Designing a nanobody against a Rhodoferax DUF2384 protein

The target was a DUF2384 domain-containing protein from Rhodoferax sp., possibly just one domain of the full protein.

Target sequence: MPVTASVPTTQPDPGIVLAKATLKAATLLGFTGTVLGKVIGLSEASISRIGMGGRPLQPHTKEGELAALLVRTFSALDAMVGNDPQCRLAWLTSHNKALNGTPKDLMQTVQGLVLVTGYLDSMRTKI

The site combined two stretches of helix and loop, Ala79 to Ala98 and Tyr119 to the C-terminal Ile127. The binder was a 122-residue nanobody, numbered here sequentially along its chain rather than by an antibody scheme.

Starting design: QVQLAESGGGLVQAGGSLRLSCAASGRTVRIWLMGWFRQAPGKERDFVAGIVMRDGNAYYADSVKGRFTITRDNYKNTLYLQMDSLKPEDTAVYYCKGVEFKGGGEPSEQVWGQGTLVTVSS

Here is the predicted structure of the unmutated complex.
């Protein structure tokens, strides 16, 4: 029998990576577990399980796709506000005339999340 | 290259009004967002109001909603903060901020003015 050396597993599980990024984005956006659950289509119990490390967030599921979109939305917003947490929160919770709604509320539906992401992506357009 | 210069600060009685101005010069076309922050003695700098330069949408800290109005004049490259119903707790140095888009995946940059003092006496 060949003697095999133990090889460290250094490649991160994509479901764990996405879960960590999603939780970090939600925290920085000021989302409760209830709000995060509405945004990505999971129960509050499932969000709690993800937060405790007991459940990955698989990228190729509906929830994983919505989570990836949430992470993209956070990154675009954070760039626009210059990495300022107070500015970020104020933008999220204020009525936006171009979106005809409050971004935090809009993001709790699939259509609204797509609209908010698209608005922020359009602000990255070259002048 | 973008420079910001605030003006319009001063002493005002509680219940009064004041209008701050922030003149922007240099390459202002790359500014995504402008806003006002304030710093009271012994406290951290707090957000007051912001405006998205592309579409003019404004947003406010809860403590100033309904009392303060941020506006812009793109022709003059000037940002304004109309402050009504002033309270002693509004006393602070007020700073103008711009967030510059860098493109190419580079971090955005913040540009700050030198500040203008607002004192609200009771």
């Amino acid at each position: 029998m060949p003697v095999t050396a133990s090889v460290p597993t250094t490649q991160p599980d994509p479901g764990i990576v996405l879960a960590k990024a999603t939780l970090k984005a939600a925290t920085l956006l000021g989302f409760t577990g209830t709000v995060l659950g509405k945004v990505i289509g999971l129960s509050e119990a499932s969000i709690s399980r993800i937060g405790m490390g007991g459940r990955p967030l698989q990228p190729h599921t509906k929830e994983g796709e919505l989570a990836a979109l949430l992470v993209r939305t956070f990154s675009a917003l954070d760039a626009m506000v210059g990495n300022d947490p107070q500015c970020r929160l104020a933008w999220l919770t204020s009525h936006n005339k171009a979106l005809n709604g409050t971004p935090k509320d809009l993001m709790q539906t699939v259509q609204g999340l797509v609209l908010v992401t698209g608005y922020l992506d359009s602000m990255r357009t070259k002048i | 290259q973008v420079q910001l210069a605030e003006s319009g600060g001063g002493l005002v009685q509680a219940g009064g009004s004041l209008r701050l101005s922030c003149a922007a010069s240099g390459r202002t076309v790359r500014i995504w967002l402008m806003g006002w922050f304030r710093q009271a003695p012994g406290k951290e700098r707090d957000f007051v109001a912001g405006i998205v330069m592309r579409d003019g949408n404004a947003y406010y800290a809860d403590s100033v909603k309904g009392r303060f109005t941020i506006t812009r004049d793109n022709y003059k490259n000037t940002l304004y903060l109309q402050m009504d119903s002033l309270k002693p707790e509004d006393t602070a140095v007020y700073y103008c901020k711009g967030v510059e888009f860098k493109g190419g995946g580079e971090p955005s940059e913040q540009v700050w003015g030198q500040g203008t003092l607002v004192t609200v006496s009771s």

Every structure and every effect on binding described here was computed, not measured. Each trial edited the baseline, meaning the best design so far. Edited positions always belong to the binder.

The first trial, Phe101→Gln + Gly105→Leu, moved predicted binding upward. In CDR3, Phe101 had rested against the target's Arg124. Glutamine kept that contact and reached the target's Thr125, hydrogen-bonding to its backbone as a phenyl ring cannot. Binder Arg54 also gained a bond to the Arg124 backbone, although binder Asn57 lost one to target Lys97. Position 105 made no lasting contact either way, so glutamine was the likelier contributor, though it was not tested alone. Both edits entered the baseline.

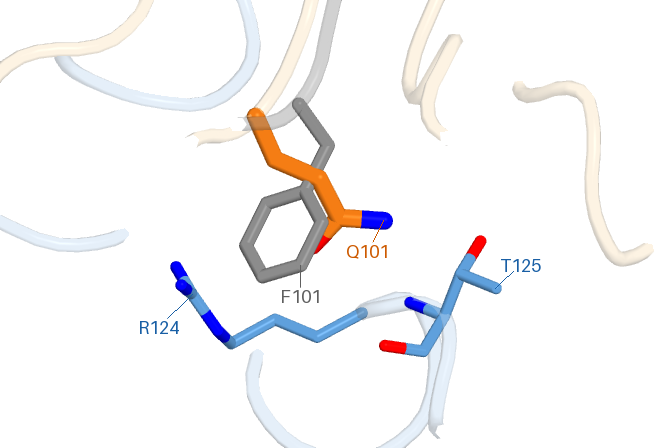
Phe101→Gln beside Arg124 and Thr125, with the old side chain in gray, the new one in orange and target residues in blue. The close-ups each come from a single predicted structure, whose polar contacts are dashed; the text follows the consensus of the predictions, so the two can differ.

The Asn57→Asp + Ser108→Asn variant was judged strongly detrimental to predicted binding. In CDR2, Asn57 had touched and hydrogen-bonded to the target's Asn96; aspartate bonded to the backbone of target Lys97 instead. Asn108 in CDR3 kept serine's bond to the backbone of target Ala79, while binder Gln101 slipped off Arg124. Replacing an amide with a charged group that cannot donate a hydrogen bond may have been costly.

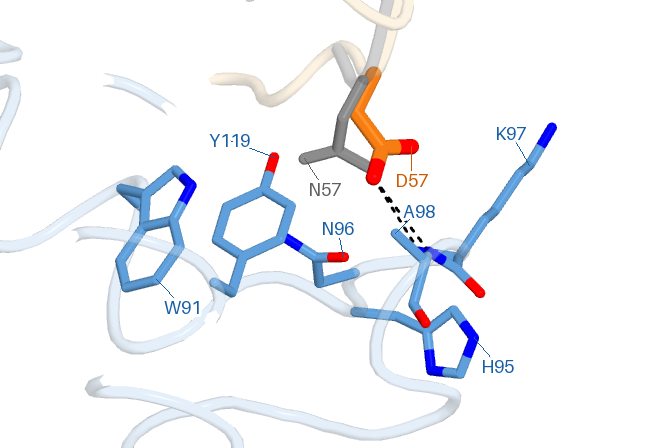
Asn57→Asp among target residues including Trp91, Asn96 and Lys97.

When Arg54→Gly + Gln101→Leu was introduced, modelled binding declined sharply. Arg54 in CDR2 had lain against the target's Met123 and bonded to the backbone at Ser122 and Arg124, while Gln101 bonded to Thr125. Neither replacement has a side chain able to make such bonds, but the variant could not be placed reliably, so its contacts were unknown.

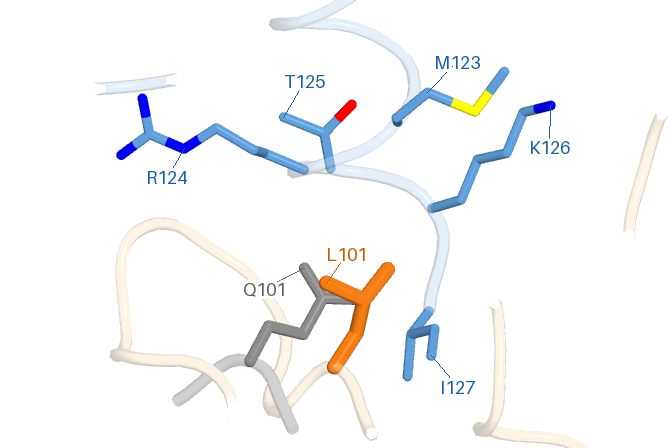
Gln101→Leu near the target's Arg124, Thr125 and neighboring residues.

With Asn57→Ser + Gln101→Met, predicted binding went steeply downward. The shorter serine only grazed the target's Asn96 and Tyr119, and methionine stayed on Arg124 but lost Thr125. Binder Arg54 also lost its bond to Arg124. Polar contacts thus disappeared in two places, and either loss could have mattered.

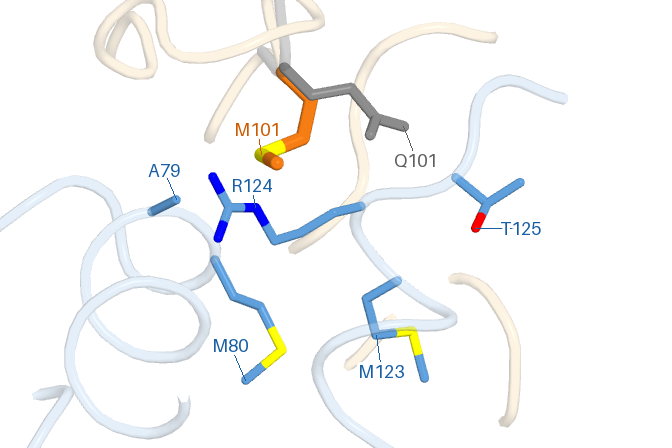
Gln101→Met with target residues including Met123, Arg124 and Thr125.

For Asp55→Thr + Tyr59→Trp, the computed verdict was severely detrimental. Both positions lie in CDR2, where Asp55 had hydrogen-bonded to the target's Tyr119 and Tyr59 had covered its Cys87, Ala90 and Trp91. No dependable binding orientation emerged. Threonine may have been a poorer partner for the tyrosine hydroxyl, or tryptophan too bulky for the helix face.

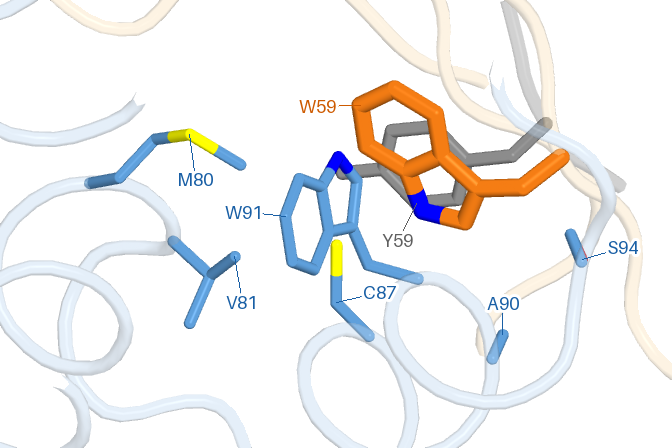
Tyr59→Trp near the target's Cys87, Ala90 and Trp91.

When Leu33→Asn was made on its own, predicted binding improved. This CDR1 leucine had touched the target's Met80, Val81 and Cys87, whereas asparagine touched only Met80. Elsewhere in the binder, however, framework Phe37 gained contact with Cys87 and Asn57 gained a hydrogen bond to target Trp91. Removing the branched hydrophobic side chain perhaps let the surrounding surfaces settle together. Asn33 joined the baseline.

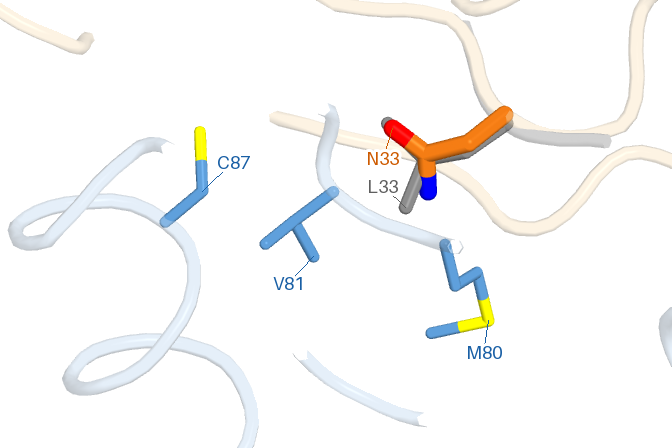
Leu33→Asn beside the target's Met80, Val81 and Cys87.

Val52→Ser left predicted binding essentially level. The CDR2 valine had sat against the target's Met80 and Met123, and serine merely brushed Met123. The binder also lost the bond from Asn57 to Trp91 and the contact from Tyr59 to Cys87. The contacts did not explain why this cost so little. With no gain, valine stayed.

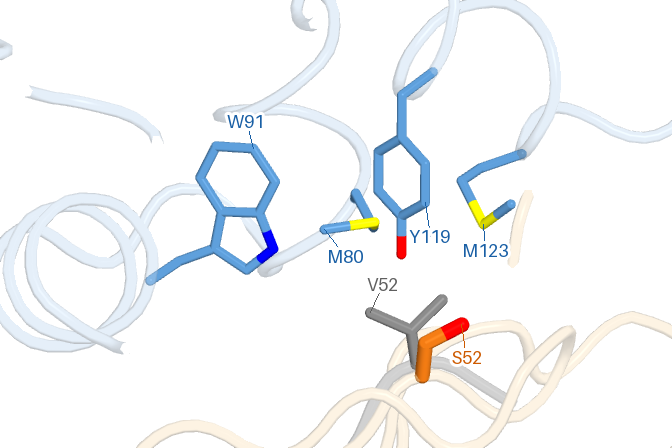
Val52→Ser among the target's Met80, Trp91, Tyr119 and Met123.

The Tyr59→Met + Ser108→Phe variant came out as highly detrimental in the model. Methionine retained the target's Ala90 and Trp91 but not Cys87. Phenylalanine gave up serine's bond to the Ala79 backbone and lay against target Ala79, Gly82 and Asn83, while binder Phe37 also lost Cys87. A flexible chain may have been a poor substitute for the flat ring at 59, or the bulk at 108 may have shifted the fit.

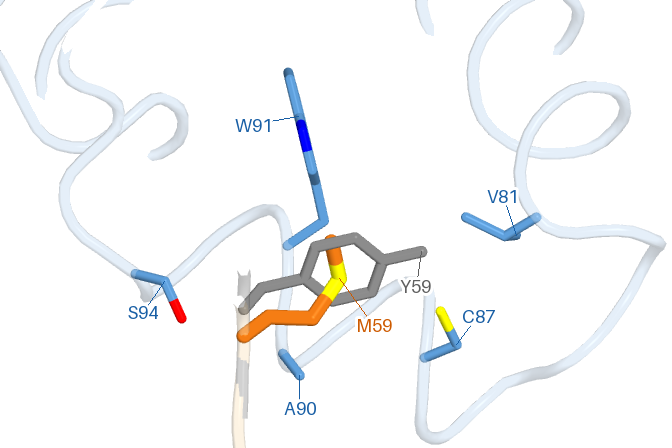
Tyr59→Met with target residues including Cys87, Ala90 and Trp91.

Once Gln101→Met + Leu105→Phe was introduced, expected binding fell a long way. Methionine lay against the target's Arg124, as glutamine did in this baseline, and position 105 still made no persistent contact. The only loss was binder Asp55 leaving target Met123, which hardly explained the size of the drop. Methionine at 101 had now featured in two poor variants, though never alone.

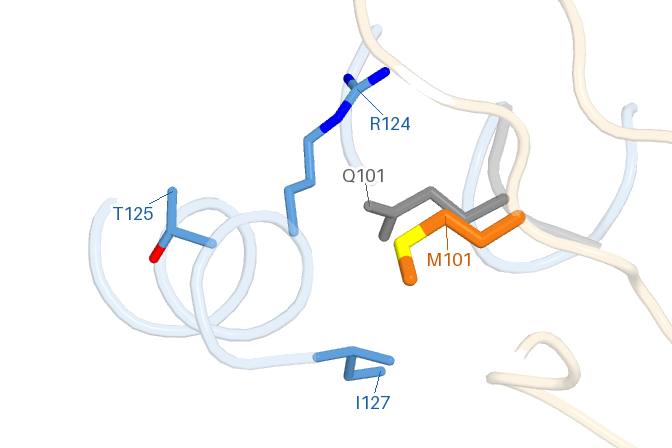
Gln101→Met beside the target's Arg124, Thr125 and Ile127.

Arg30→Gln + Asp55→Glu sent predicted binding downward. In CDR1, glutamine preserved arginine's contact with the target's Ile127. Glutamate kept the hydrogen bond to target Tyr119 and the contact with Met123, but no longer nestled against the tyrosine. Its extra methylene may have loosened that fit, although the charge lost at 30 could also have contributed.

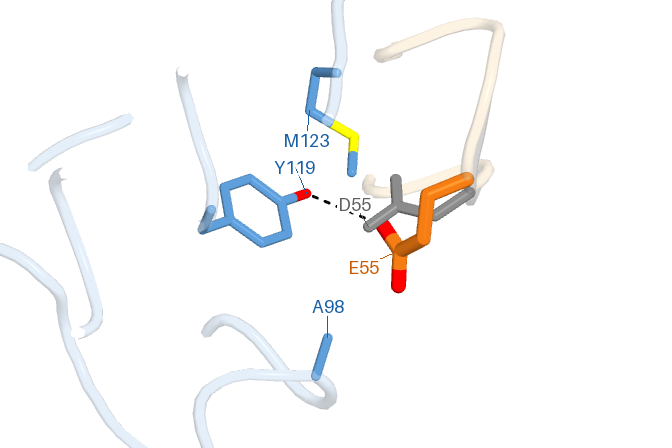
Asp55→Glu near the target's Ala98, Tyr119 and Met123.

For Trp32→Phe + Asn57→Thr, the modelled effect was detrimental. Trp32 in CDR1 had spanned the target's Ala79, Met80, Met123 and Arg124, and the smaller ring reached only the first two. Threonine still touched target Asn96 but traded the hydrogen bonds to Trp91 and Asn96 for one to Tyr119. As with aspartate and serine, replacing the amide at 57 removed the Asn96 bond and coincided with a decline.

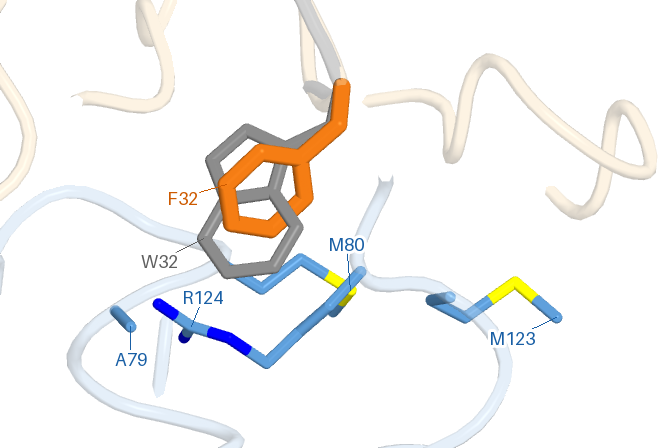
Trp32→Phe against the target's Ala79, Met80, Met123 and Arg124.

When Tyr59→Phe + Ser108→Asp was introduced, predicted binding held steady. Phenylalanine covered the same target residues as tyrosine, suggesting that the hydroxyl was dispensable. Aspartate exchanged the Ala79 backbone bond for a salt bridge to target Arg124. Binder Asn33, Asp46 and Gln101 gained hydrogen bonds, while Phe37 and Val99 lost some packing. These changes may have offset one another, and the baseline was kept.

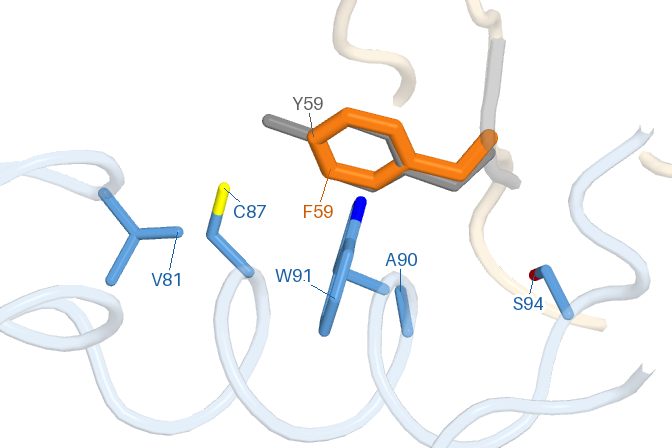
Tyr59→Phe near the target's Cys87, Ala90 and Trp91.

Trp32→Gly shifted predicted binding in neither direction to any real extent. Glycine retained none of the indole's contacts with target Ala79, Met80, Met123 and Arg124, so that broad surface apparently contributed less than its size suggested. This pointed toward Asn57→Thr as the likelier cause of the decline with Trp32→Phe + Asn57→Thr, without proving it. Tryptophan remained in the baseline.

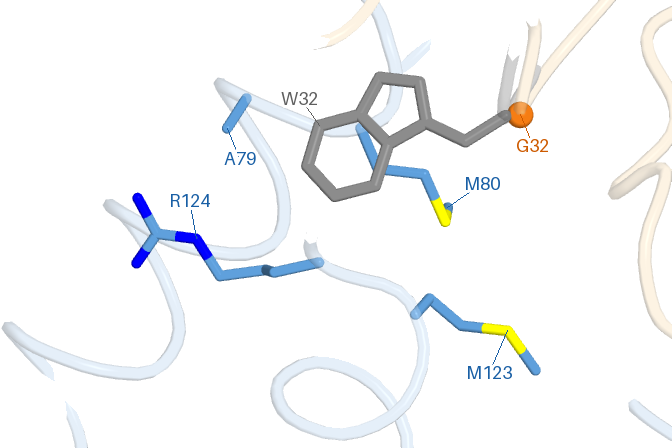
Trp32→Gly beside the target's Ala79, Met80, Met123 and Arg124.

The Arg30→Ile + Asp55→Met variant was predicted to be very detrimental. Arg30 had touched the target's Ile127 and Asp55 had bonded to Tyr119, but the model could not settle on a placement for the variant. Methionine lacks a carboxylate to accept that bond. Among the replacements at 55, only glutamate, which keeps the carboxylate, had come with a credible complex.

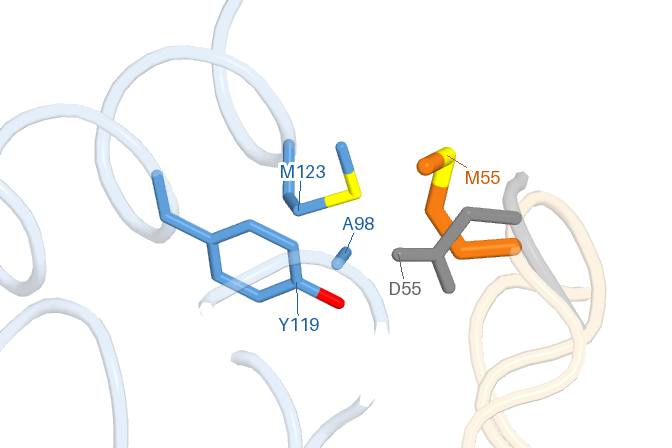
Asp55→Met near the target's Ala98, Tyr119 and Met123.

With Arg30→Thr + Arg54→Ile in place, computed binding declined. Threonine let go of the target's Ile127. Isoleucine touched target Met123 and Lys126 but lost arginine's bond to the Ser122 backbone, and binder Val52 and Asp55 both came off Met123. A new backbone bond from binder Tyr60 to target Ser94 did not make up the difference. Long, hydrogen-donating side chains may suit the target's C-terminal end better than short branched ones.

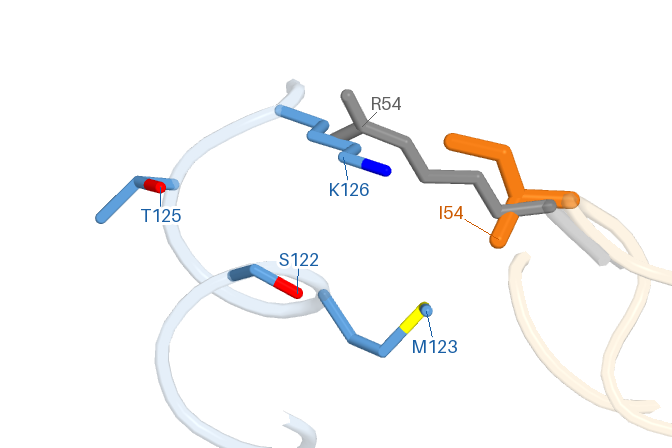
Arg54→Ile among the target's Ser122, Met123, Thr125 and Lys126.

Asn33→Asp + Gln101→Val drove predicted binding far downward. The original amides had rested on the target's Met80 and Arg124, respectively, and the variant gave no trustworthy pose. A negative charge beside Met80 could have been hard to bury, and valine again made 101 nonpolar, but the two effects could not be separated.

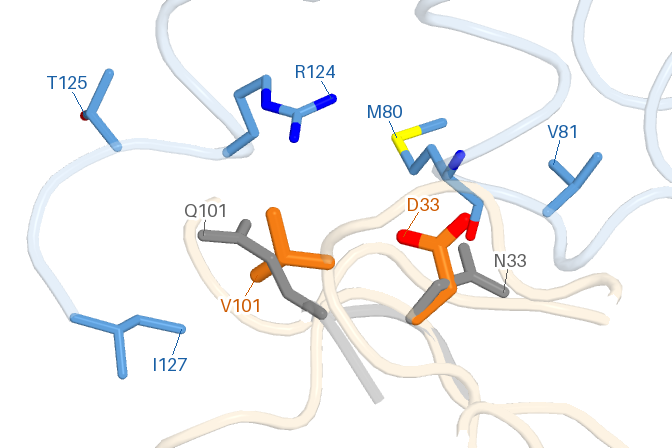
Asn33→Asp + Gln101→Val laid onto the earlier design's pose, with target residues including Met80, Val81 and Arg124.

Gln110→Ala was judged inconsequential for predicted binding. This CDR3 glutamine had touched the target's Gly82 and hydrogen-bonded to its backbone, and alanine made no stable contact. The bond evidently added little, perhaps because water could satisfy the same groups. Glutamine was retained.

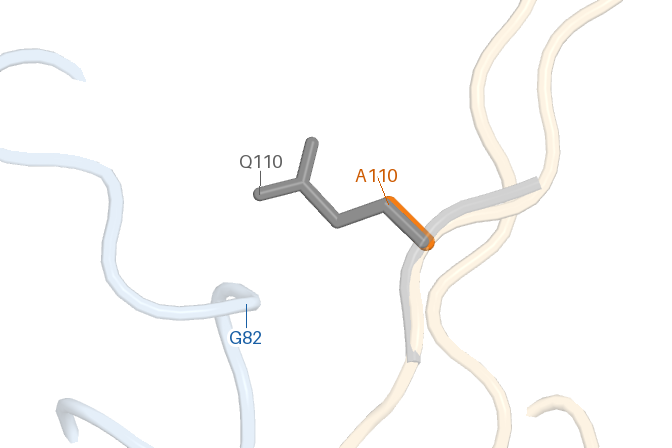
Gln110→Ala beside the target's Gly82.

The best design overall carried Leu33→Asn + Phe101→Gln + Gly105→Leu. It was predicted to bind far better than the starting nanobody, and its interface was modelled with confidence.

Final design: QVQLAESGGGLVQAGGSLRLSCAASGRTVRIWNMGWFRQAPGKERDFVAGIVMRDGNAYYADSVKGRFTITRDNYKNTLYLQMDSLKPEDTAVYYCKGVEQKGGLEPSEQVWGQGTLVTVSS

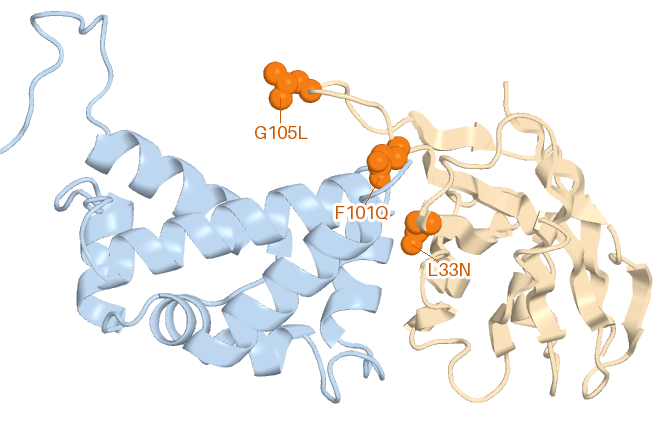
The whole final complex, with the target in pale blue, the binder in pale orange and side chains that differ from the start as orange spheres.

For this target, the predictions favored a binder with an aromatic center and well-matched polar groups around it. Framework Phe37 and Phe47, never varied, joined a ring at 59, either tyrosine or phenylalanine, in covering the target surface from Asp84 to Trp91. In CDR2, the preferred residues were Arg54 for the target's Ser122 backbone, the short carboxylate of Asp55 for Tyr119, and the amide of Asn57 for Asn96. Neutral amides were also favored at 33, beside target Met80, and at 101, beside Arg124. Trp32, Val52 and Gln110 could each be trimmed at little predicted cost.

The predictions argued against nonpolar replacements at 54, 55 and 101, replacing Asn57 or Arg30, a charge at 33, tryptophan or methionine at 59, and a bulky ring at 108. These warnings all came from paired edits, so they are less certain than the single-edit finding that asparagine was favored over leucine at 33, despite touching less of the target.